The starting design is an antibody Fv modelled against a lysozyme from Burkholderiaceae, possibly a single domain of that protein. It sits across the target's N-terminal segment and a neighbouring helical surface.

Target sequence: MHLSWWRQLDEVRQRVIANMCFNMGIDKLLGFAHMLAALKLHNFAVAAAEMKNSKWFGQVGDRAVRLCSAMSTGVMPVAAGVA

Starting design: VH: QVQLVQSGAEVKKPGSSVKVSCKASGYTFTNDNIHWVRQAPGQGLEWIGYIFPRRGDTEYNQKFKDKATITADESTNTAYMELSSLRSEDTAVYYCARESPNFAYWGQGTLVTVSS VL: DIQMTQSPSTLSASVGDRVTITCSASSSVFWVHWYQQKPGKAPKLLIYTTDRLQSGVPARFSGSGSGTEFTLTISSLQPDDFATYYCHQDFYDPSTFGQGTKVEVK

Modelled complex:
């Protein structure tokens, strides 16, 4: 099995997801189905909104804010602590 | 209004080929994947592959890799699927579908009948 | 490949019945979509991403599930709902559909 839609994503959005997976693990990431579905469709505003509407967002603080910004804009913040 | 209009039904002999068209309107054709799905008579739906028209990138179900060729023409907003070396088992309705949003938009289907 | 298996294959029901269709995946998937299909017509999207209702689809349709088990529910069957229903996963390549569930008049 493989993920052709993953290969279609830009490097920034790939790094956002990789960071989230490292932070919470794959099992917790499975709970973000709506975010991932929006991401697959390149609906980055919706993906970022789904990230903000999660318990994870409240638990991770400034990292979550930076990752949501990177998701919506396609630009990684230069600050350490994101990717 | 988003619309996908497919070419008409085809009757073909075994060993020949057929090219089905899918003309898109009501959205920016190059911004979204077009998928092809088949449905043999009395059977379920089977994914064939997709194309991203802006770059021409394709992905295929391995089952159809040597059977189907998917292309797109940006100047006419049209996707194509060519089926080669037709056999009776290729008789089916073939659909195109736009991936965004969530496969909400399908063509009307094209019946391809392969018989002697 | 992820095999999607629907249950039941055929279901006889009456107007007003609560109808539940299940879709089982051979390994975990992140979501499924549900479609309705009537003879001679293209599939029509009902539910996307497991539990989100498509615009214009009546609220009597709902979806739920996770992992390997997903359900489509029609809370009170209407005459327009006699059709064949398909589940679909498109997270993993190749994307795959269930074999279909025909809902017919009892």
């Amino acid at each position: 099995m493989h993920l052709s839609w993953w290969r279609q994503l830009d490097e920034v959005r790939q790094r956002v997801i990789a960071n989230m997976c490292f932070n919470m693990g794959i099992d917790k990431l499975l709970g973000f189905a709506h975010m991932l579905a929006a991401l697959k469709l390149h609906n980055f505003a919706v993906a970022a909104a789904e990230m903000k509407n999660s318990k994870w967002f409240g638990q991770v603080g400034d990292r979550a804010v930076r990752l949501c910004s990177a998701m919506s804009t396609g630009v990684m913040p230069v600050a350490a602590g994101v990717a | 209004q988003v619309q996908l209009v497919q070419s008409g039904a085809e009757v073909k002999k075994p060993g020949s080929s057929v090219k089905v068209s899918c003309k898109a309107s009501g959205y920016t054709f190059t911004n979204d994947n077009i998928h092809w799905v088949r449905q043999a008579p009395g059977q379920g739906l089977e994914w064939i592959g997709y194309i991203f028209p802006r770059r021409g990138d394709t992905e295929y179900n391995q089952k159809f890799k040597d059977k189907a060729t998917i292309t797109a023409d940006e100047s006419t907003n049209t996707a194509y699927m060519e089926l080669s070396s037709l056999r009776s088992e290729d008789t089916a309705v073939y659909y195109c579908a736009r991936e965004s949003p969530n496969f909400a938009y399908w063509g009307q289907g094209t019946l391809v009948t392969v018989s002697s | 490949d992820i095999q999607m298996t629907q249950s039941p294959s055929t279901l006889s029901a009456s107007v007003g019945d609560r109808v539940t269709i299940t879709c089982s995946a051979s390994s975990s998937v992140f979501w499924v979509h549900w479609y309705q299909q009537k003879p001679g017509k293209a599939p029509k999207l009902l539910i996307y991403t497991t539990d989100r209702l498509q615009s214009g689809v009546p609220a009597r349709f709902s979806g739920s599930g996770s992992g390997t088990e997903f359900t489509l529910t029609i809370s009170s069957l209407q005459p327009d709902d006699f059709a064949t229903y398909y589940c679909h996963q498109d997270f993993y390549d190749p994307s795959t559909f269930g074999q279909g569930t025909k809902v017919e008049v009892k």

Every structure here, and every gain or loss in binding, is computed rather than measured. Binder residues carry H: or L: for the heavy or light chain and are numbered sequentially along each. Residues without a prefix, such as H2 and L30, belong to the target.

CDR-L3 holds the target's N-terminus through L:F91, L:Y92 and L:D93, while H:N33, H:Y50 and H:E59 together engage S4, R7 and Q8. On the helical surface, L:F30, L:W31 and L:T49 cover a largely hydrophobic patch between L30 and A37. Charged groups border it: H:E99 and L:D90 pair with K40, L:R52 pairs with E50, and L:D51 hydrogen-bonds to H34. This design is the current lead until a candidate improves on it.

## Candidate 1

The interface after H:N33D/H:E59R is predicted to be far less stable. In the lead, H:N33 hydrogen-bonds to Q8 and H:E59 forms a salt bridge with R7. The variant has no reliable pose, so we reason from those contacts: arginine facing R7 probably turns attraction into repulsion, although the new aspartate may also contribute.

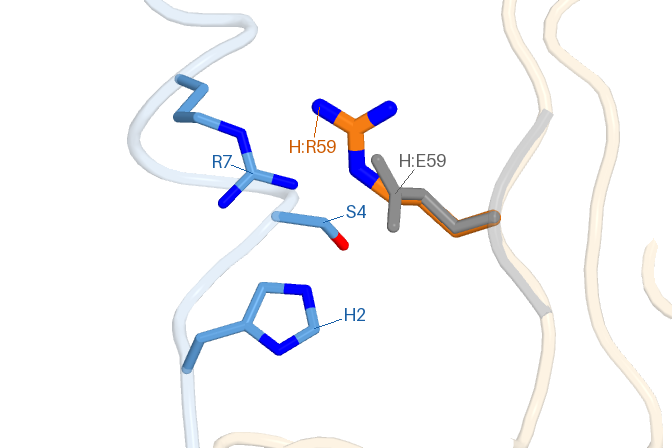
H:E59R laid onto the lead's pose, with the old side chain gray, the new one orange, and target H2, S4 and R7 blue. These views use one predicted model apiece and draw its polar contacts as dashes; only those that persist from model to model count as bonds in the text.

## Candidate 2

Following L:F30L/L:D51G, the complex shows severely impaired predicted binding. L:F30 lies against L30 and L36 in the lead, and L:D51 bonds to H34. Leucine stays hydrophobic, but glycine removes the carboxylate and may loosen CDR-L2. The new contacts are uncertain, and the two effects cannot be separated.

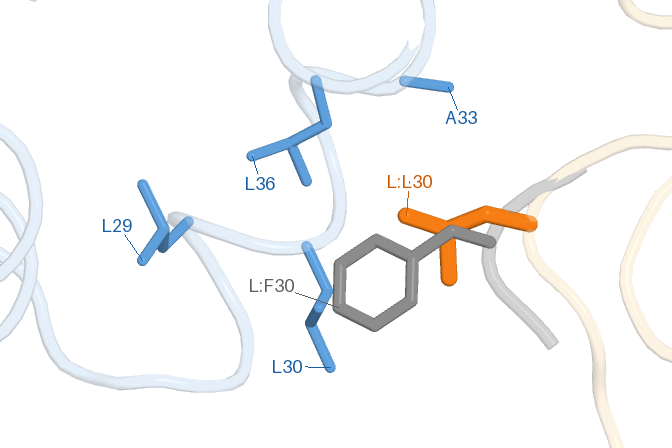
L:F30L beside target L29, L30, A33 and L36.

## Candidate 3

For H:S100N/L:W31E, the computed call is far worse. H:S100 only grazes L41, whereas L:W31 spreads over A33, L36, A37 and K40. The variant cannot be placed with confidence, but burying glutamate on this mostly nonpolar surface would plausibly be costly.

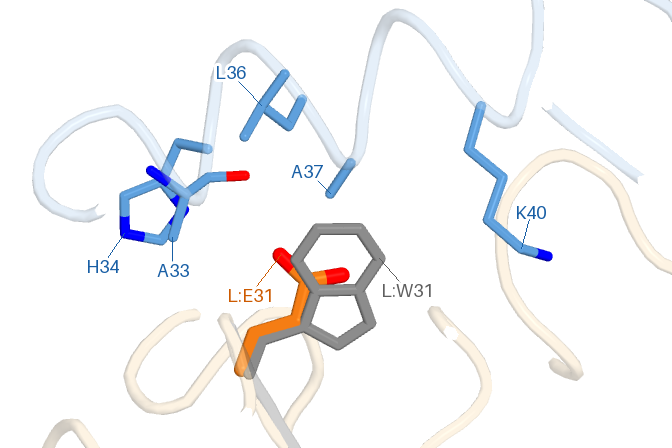
L:W31E laid onto the lead's pose, near target A33, H34, L36, A37 and K40.

## Candidate 4

The L:W31F/L:F91L variant, set against the current lead, is predicted to be a much weaker binder. Phenylalanine shrinks the ring over the helix, and leucine replaces the aromatic group resting on L3 and W5. No dependable pose emerges, but the result suggests that hydrophobicity alone does not preserve the fit.

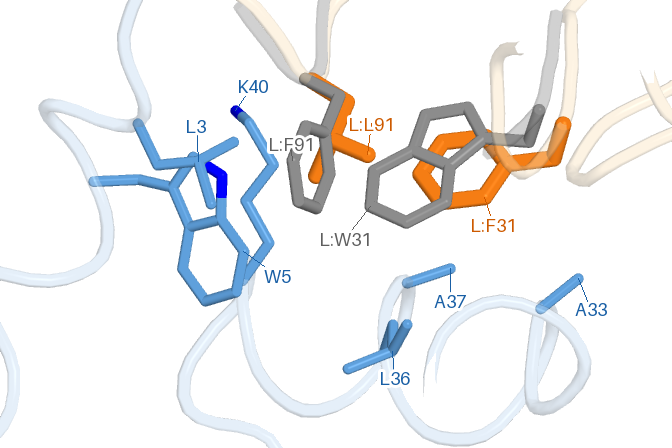
L:W31F/L:F91L with target L3, W5, A33, L36, A37 and K40.

## Candidate 5

Compared with the current lead, L:D51R/L:D93T produces much looser modelled binding. Both aspartates make hydrogen bonds in the lead: L:D51 to H34, and L:D93 to the side chain and backbone of S4. Bulky, positive arginine and neutral threonine probably cannot reproduce these bonds, though their placement is unresolved.

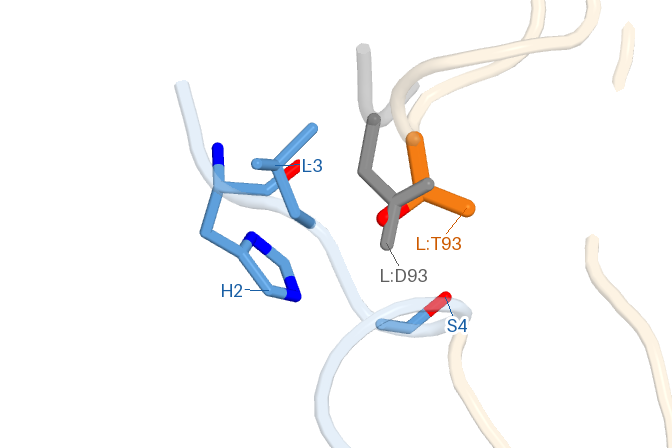
L:D93T laid onto the lead's pose, beside target H2, L3 and S4.

## Candidate 6

After L:D90S/L:Y92I, the interface is expected to be far less stable. The lead pairs L:D90 with K40 and lays L:Y92 against M1 and L3. Serine cannot form that salt bridge, and isoleucine lacks the flat ring. Either loss could matter, and there is no trustworthy pose to consult.

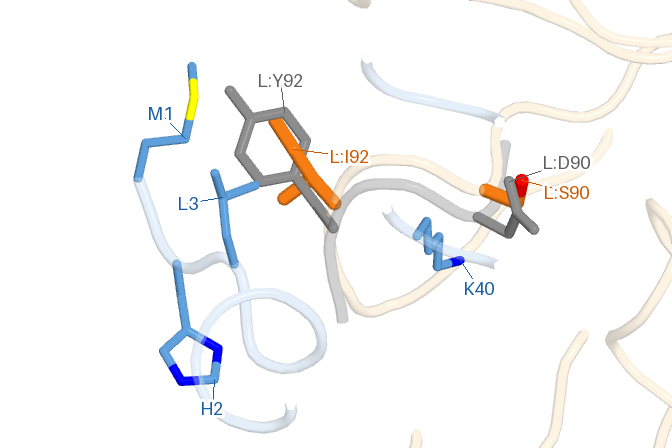
L:D90S/L:Y92I with target M1, H2, L3 and K40.

## Candidate 7

Following H:P101I/L:W31F, the complex shows impaired predicted binding. H:P101 has only marginal contact with L41, but proline may help shape CDR-H3. Phenylalanine, meanwhile, lacks the breadth and the polar ring NH of L:W31. With the bound geometry uncertain, both explanations remain open.

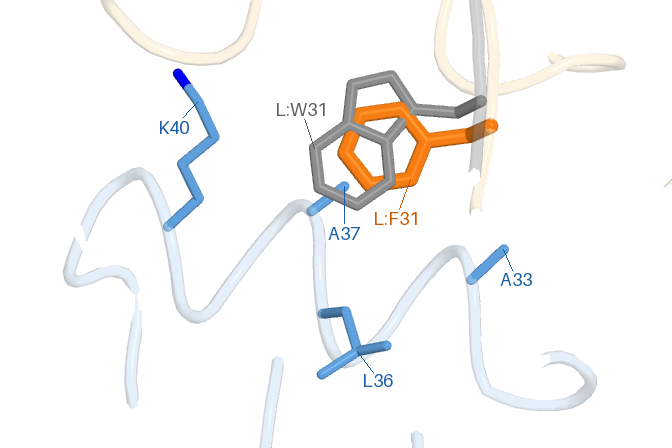
L:W31F near target A33, L36, A37 and K40.

## Candidate 8

For H:Y50K/L:F30V, the computed call is better. H:K50 keeps the hydrogen bond to S4 while giving up tyrosine's packing against S4 and Q8. L:V30 still meets L30 and exchanges L36 for A33.

Notice that the unchanged L:F91 now reaches L30 and L36. A smaller neighbour may let its ring settle into this hydrophobic patch, although neither substitution is tested alone. Both carry forward in the new current lead.

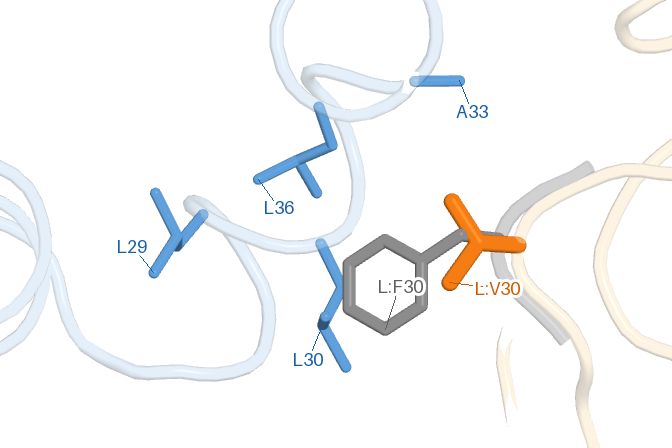
L:F30V beside target L29, L30, A33 and L36.

## Candidate 9

Set against the current lead, H:E99I/H:N102M is a weaker binder in the prediction. H:I99 loses the salt bridge to K40 and finds no lasting contact. H:M102 rests against L41, which asparagine hardly reached. The added nonpolar contact apparently fails to repay the lost charge pair.

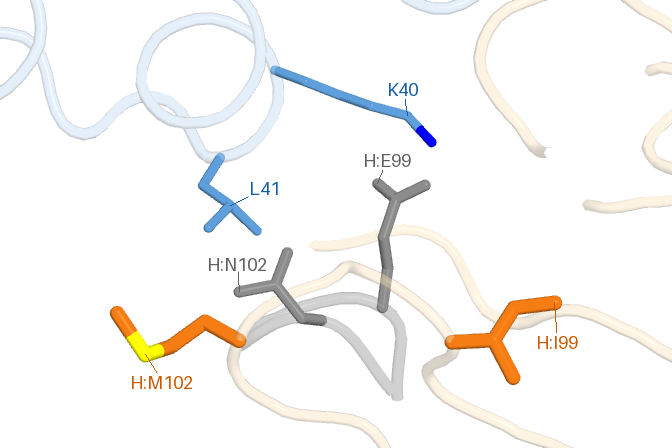
H:E99I/H:N102M with target K40 and L41.

## Candidate 10

H:S100W/L:Y92F produces looser computed binding than the current lead. Tryptophan makes fuller contact with L41 than serine did, and L:F92 retains M1 and L3. These contacts do not explain the decline.

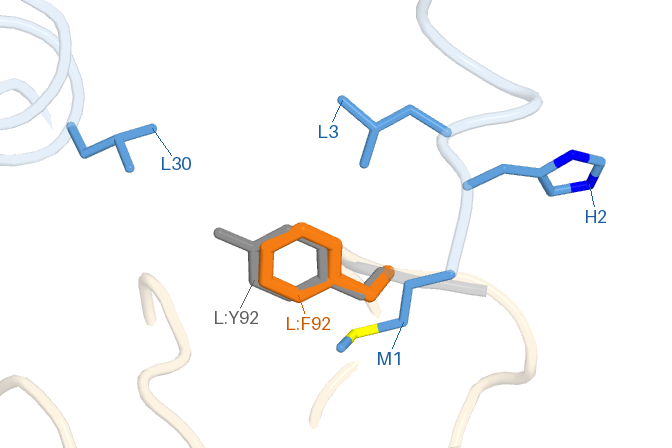
L:Y92F near target M1, H2, L3 and L30.

## Candidate 11

The interface after H:E99M/L:F91M is predicted to be much less stable. One methionine removes a charged partner of K40. The other puts a flexible chain in place of the ring lying among L3, W5, L30 and L36. Both changes plausibly hurt, though the model settles on no convincing arrangement.

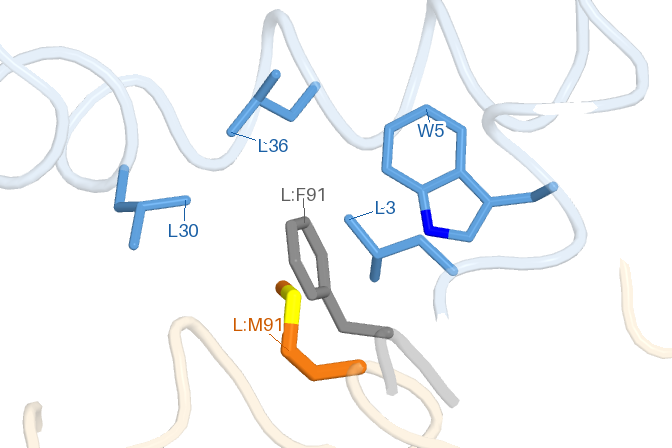
L:F91M laid onto the lead's pose, among target L3, W5, L30 and L36.

## Candidate 12

Following L:W31Y/L:T49W, modelled binding is impaired. Of tryptophan's former partners, L:Y31 keeps only A37. L:W49 retains threonine's contacts with H34 and A37 and adds A38, but L:V30 loses touch with L30. The bulky newcomer may shift how the light chain sits on the helix.

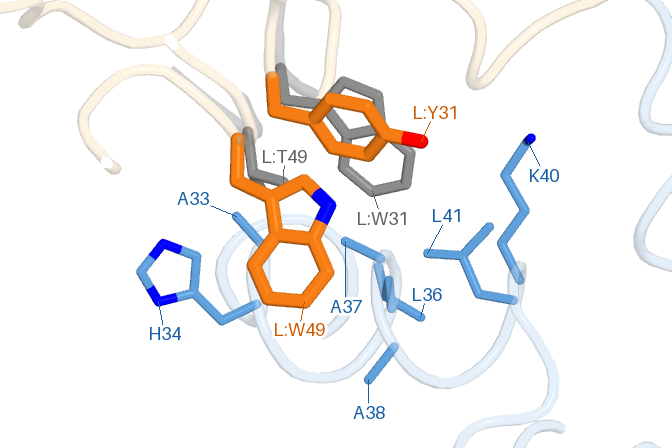
L:W31Y/L:T49W with target A33, H34, L36, A37, A38, K40 and L41.

## Candidate 13

For L:R52Q/L:F91V, the computed call is far worse. In the lead, L:R52 lies against H34 and forms a salt bridge with E50, which neutral glutamine cannot do. Valine is probably too short to span the patch under L:F91. Both are inferences, since the variant's pose is unreliable.

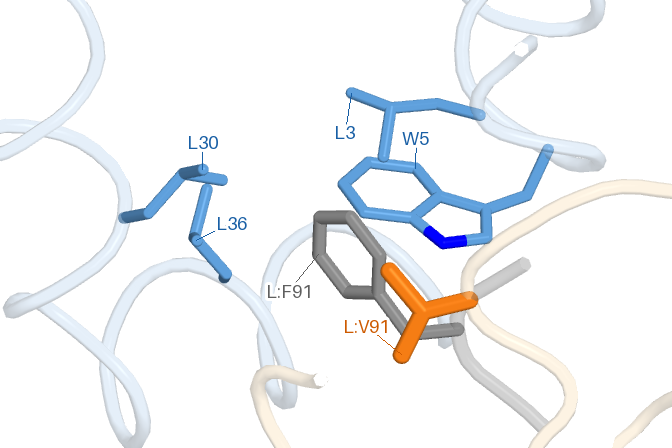
L:F91V among target L3, W5, L30 and L36.

## Candidate 14

The H:N102M/L:T49K variant is expected to bind much more weakly than the current lead. H:N102 is peripheral, skimming L41, while L:T49 sits against H34 and A37. A long, charged lysine may fit poorly there. However, no clear pose is available, and H:N102M, also present in candidate 9, may share the cost.

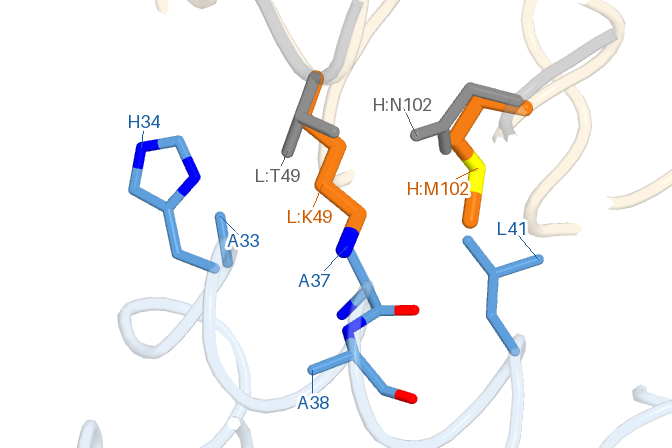
H:N102M/L:T49K laid onto the lead's pose, with target A33, H34, A37, A38 and L41.

## Candidate 15

Compared with the current lead, H:F52Q/L:D93G produces far looser predicted binding. H:F52 only brushes Q8, but L:D93 bonds to S4 and pairs its backbone with that of H2. Neither replacement holds a steady contact.

The losses spread: H:N33 and H:K50 lose their bonds to Q8 and S4, respectively, and H:E59 no longer rests on S4. This suggests that L:D93 helps align the whole N-terminal segment with the binder.

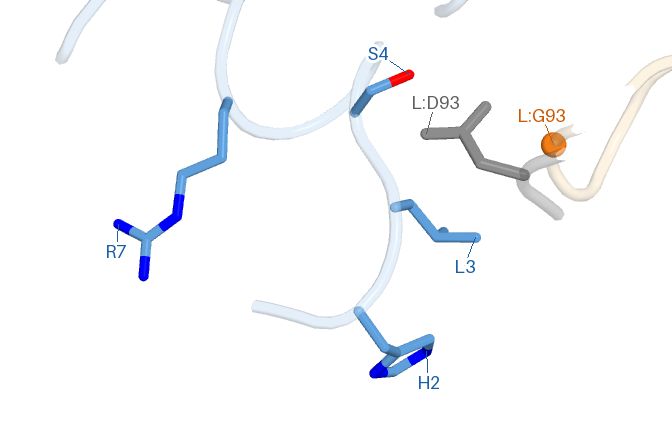
L:D93G beside target H2, L3, S4 and R7.

## Candidate 16

The interface after L:W31Y/L:T49V is predicted to be more stable. L:Y31 again keeps only A37, while L:V49 retains H34 and A37 and gains A33. Valine has threonine's shape with a methyl in place of the hydroxyl, which plausibly suits these alanines.

Candidate 12 differs only at L:49, so valine is favored over tryptophan there. Whether tyrosine helps or is merely tolerated remains unknown. Both substitutions carry forward into the current lead.

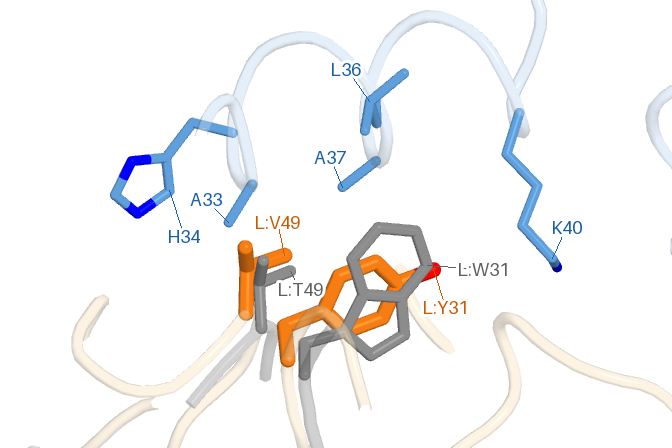
L:W31Y/L:T49V with target A33, H34, L36, A37 and K40.

## Candidate 17

Following L:F91M/L:Y92N, the complex shows greatly impaired computed binding. L:M91 keeps the backbone hydrogen bond to W5 and still touches W5 and L36, but loses L3 and L30. L:N92 keeps M1 and loses L3. The contacts of L:I2 with M1 and the packing of L:D93 against S4 also disappear. The aromatic pair seems to secure L3 and the residues around it.

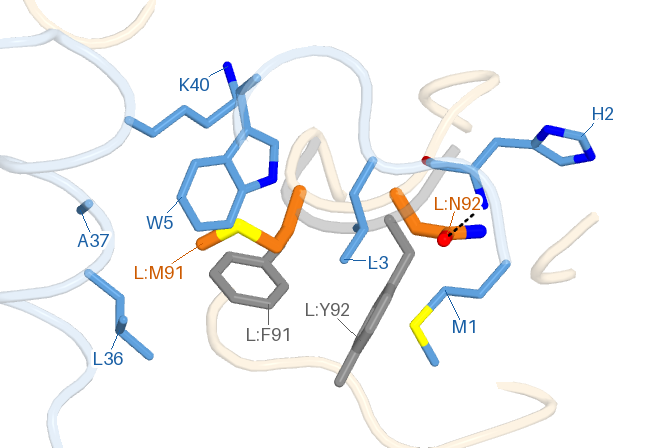
L:F91M/L:Y92N with target M1, H2, L3, W5, L36, A37 and K40.

## The final design and what the target favors

The best design is candidate 16, which carries H:Y50K/L:F30V/L:W31Y/L:T49V. It is predicted to bind far better than the start, with moderate confidence in its modelled interface.

Final design: VH: QVQLVQSGAEVKKPGSSVKVSCKASGYTFTNDNIHWVRQAPGQGLEWIGKIFPRRGDTEYNQKFKDKATITADESTNTAYMELSSLRSEDTAVYYCARESPNFAYWGQGTLVTVSS VL: DIQMTQSPSTLSASVGDRVTITCSASSSVVYVHWYQQKPGKAPKLLIYVTDRLQSGVPARFSGSGSGTEFTLTISSLQPDDFATYYCHQDFYDPSTFGQGTKVEVK

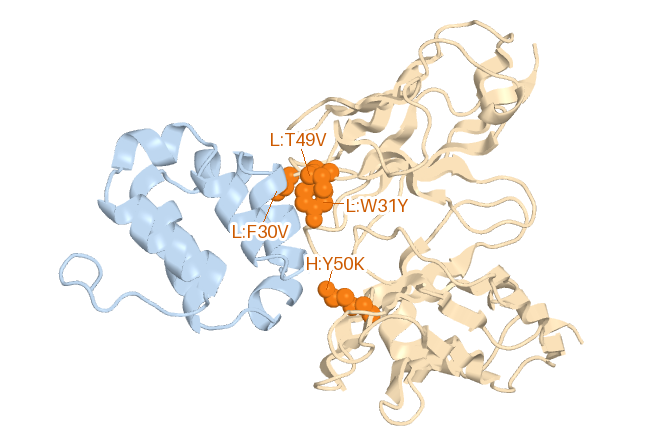
The final complex, with the target pale blue, the binder pale orange, and side chains that differ from the start as orange spheres.

Because substitutions come in pairs, most preferences at single positions are inferred. At the target's N-terminus, the predictions favor an intact CDR-L3: phenylalanine at L:91 to span L3, W5, L30 and L36, tyrosine at L:92 against M1 and L3, and aspartate at L:93 to bond with H2 and S4. Nearby, H:N33 and H:K50 supply hydrogen bonds to Q8 and S4.

Over A33 and A37, they favor compact hydrophobic side chains, with valine at L:30 and L:49 beside tyrosine at L:31. Around that patch, they favor complementary polar groups: H:E99 and L:D90 for K40, H:E59 for R7, L:R52 for E50, and L:D51 for H34.

They disfavor designs that remove or reverse these charges, replace the L:F91 ring with an aliphatic chain, or put charge at L:31 or a large side chain at L:49. Extra packing against L41 brings no predicted gain in the pairs tried. The favored binder fits the helix closely while keeping its salt bridges and its hold on the N-terminus.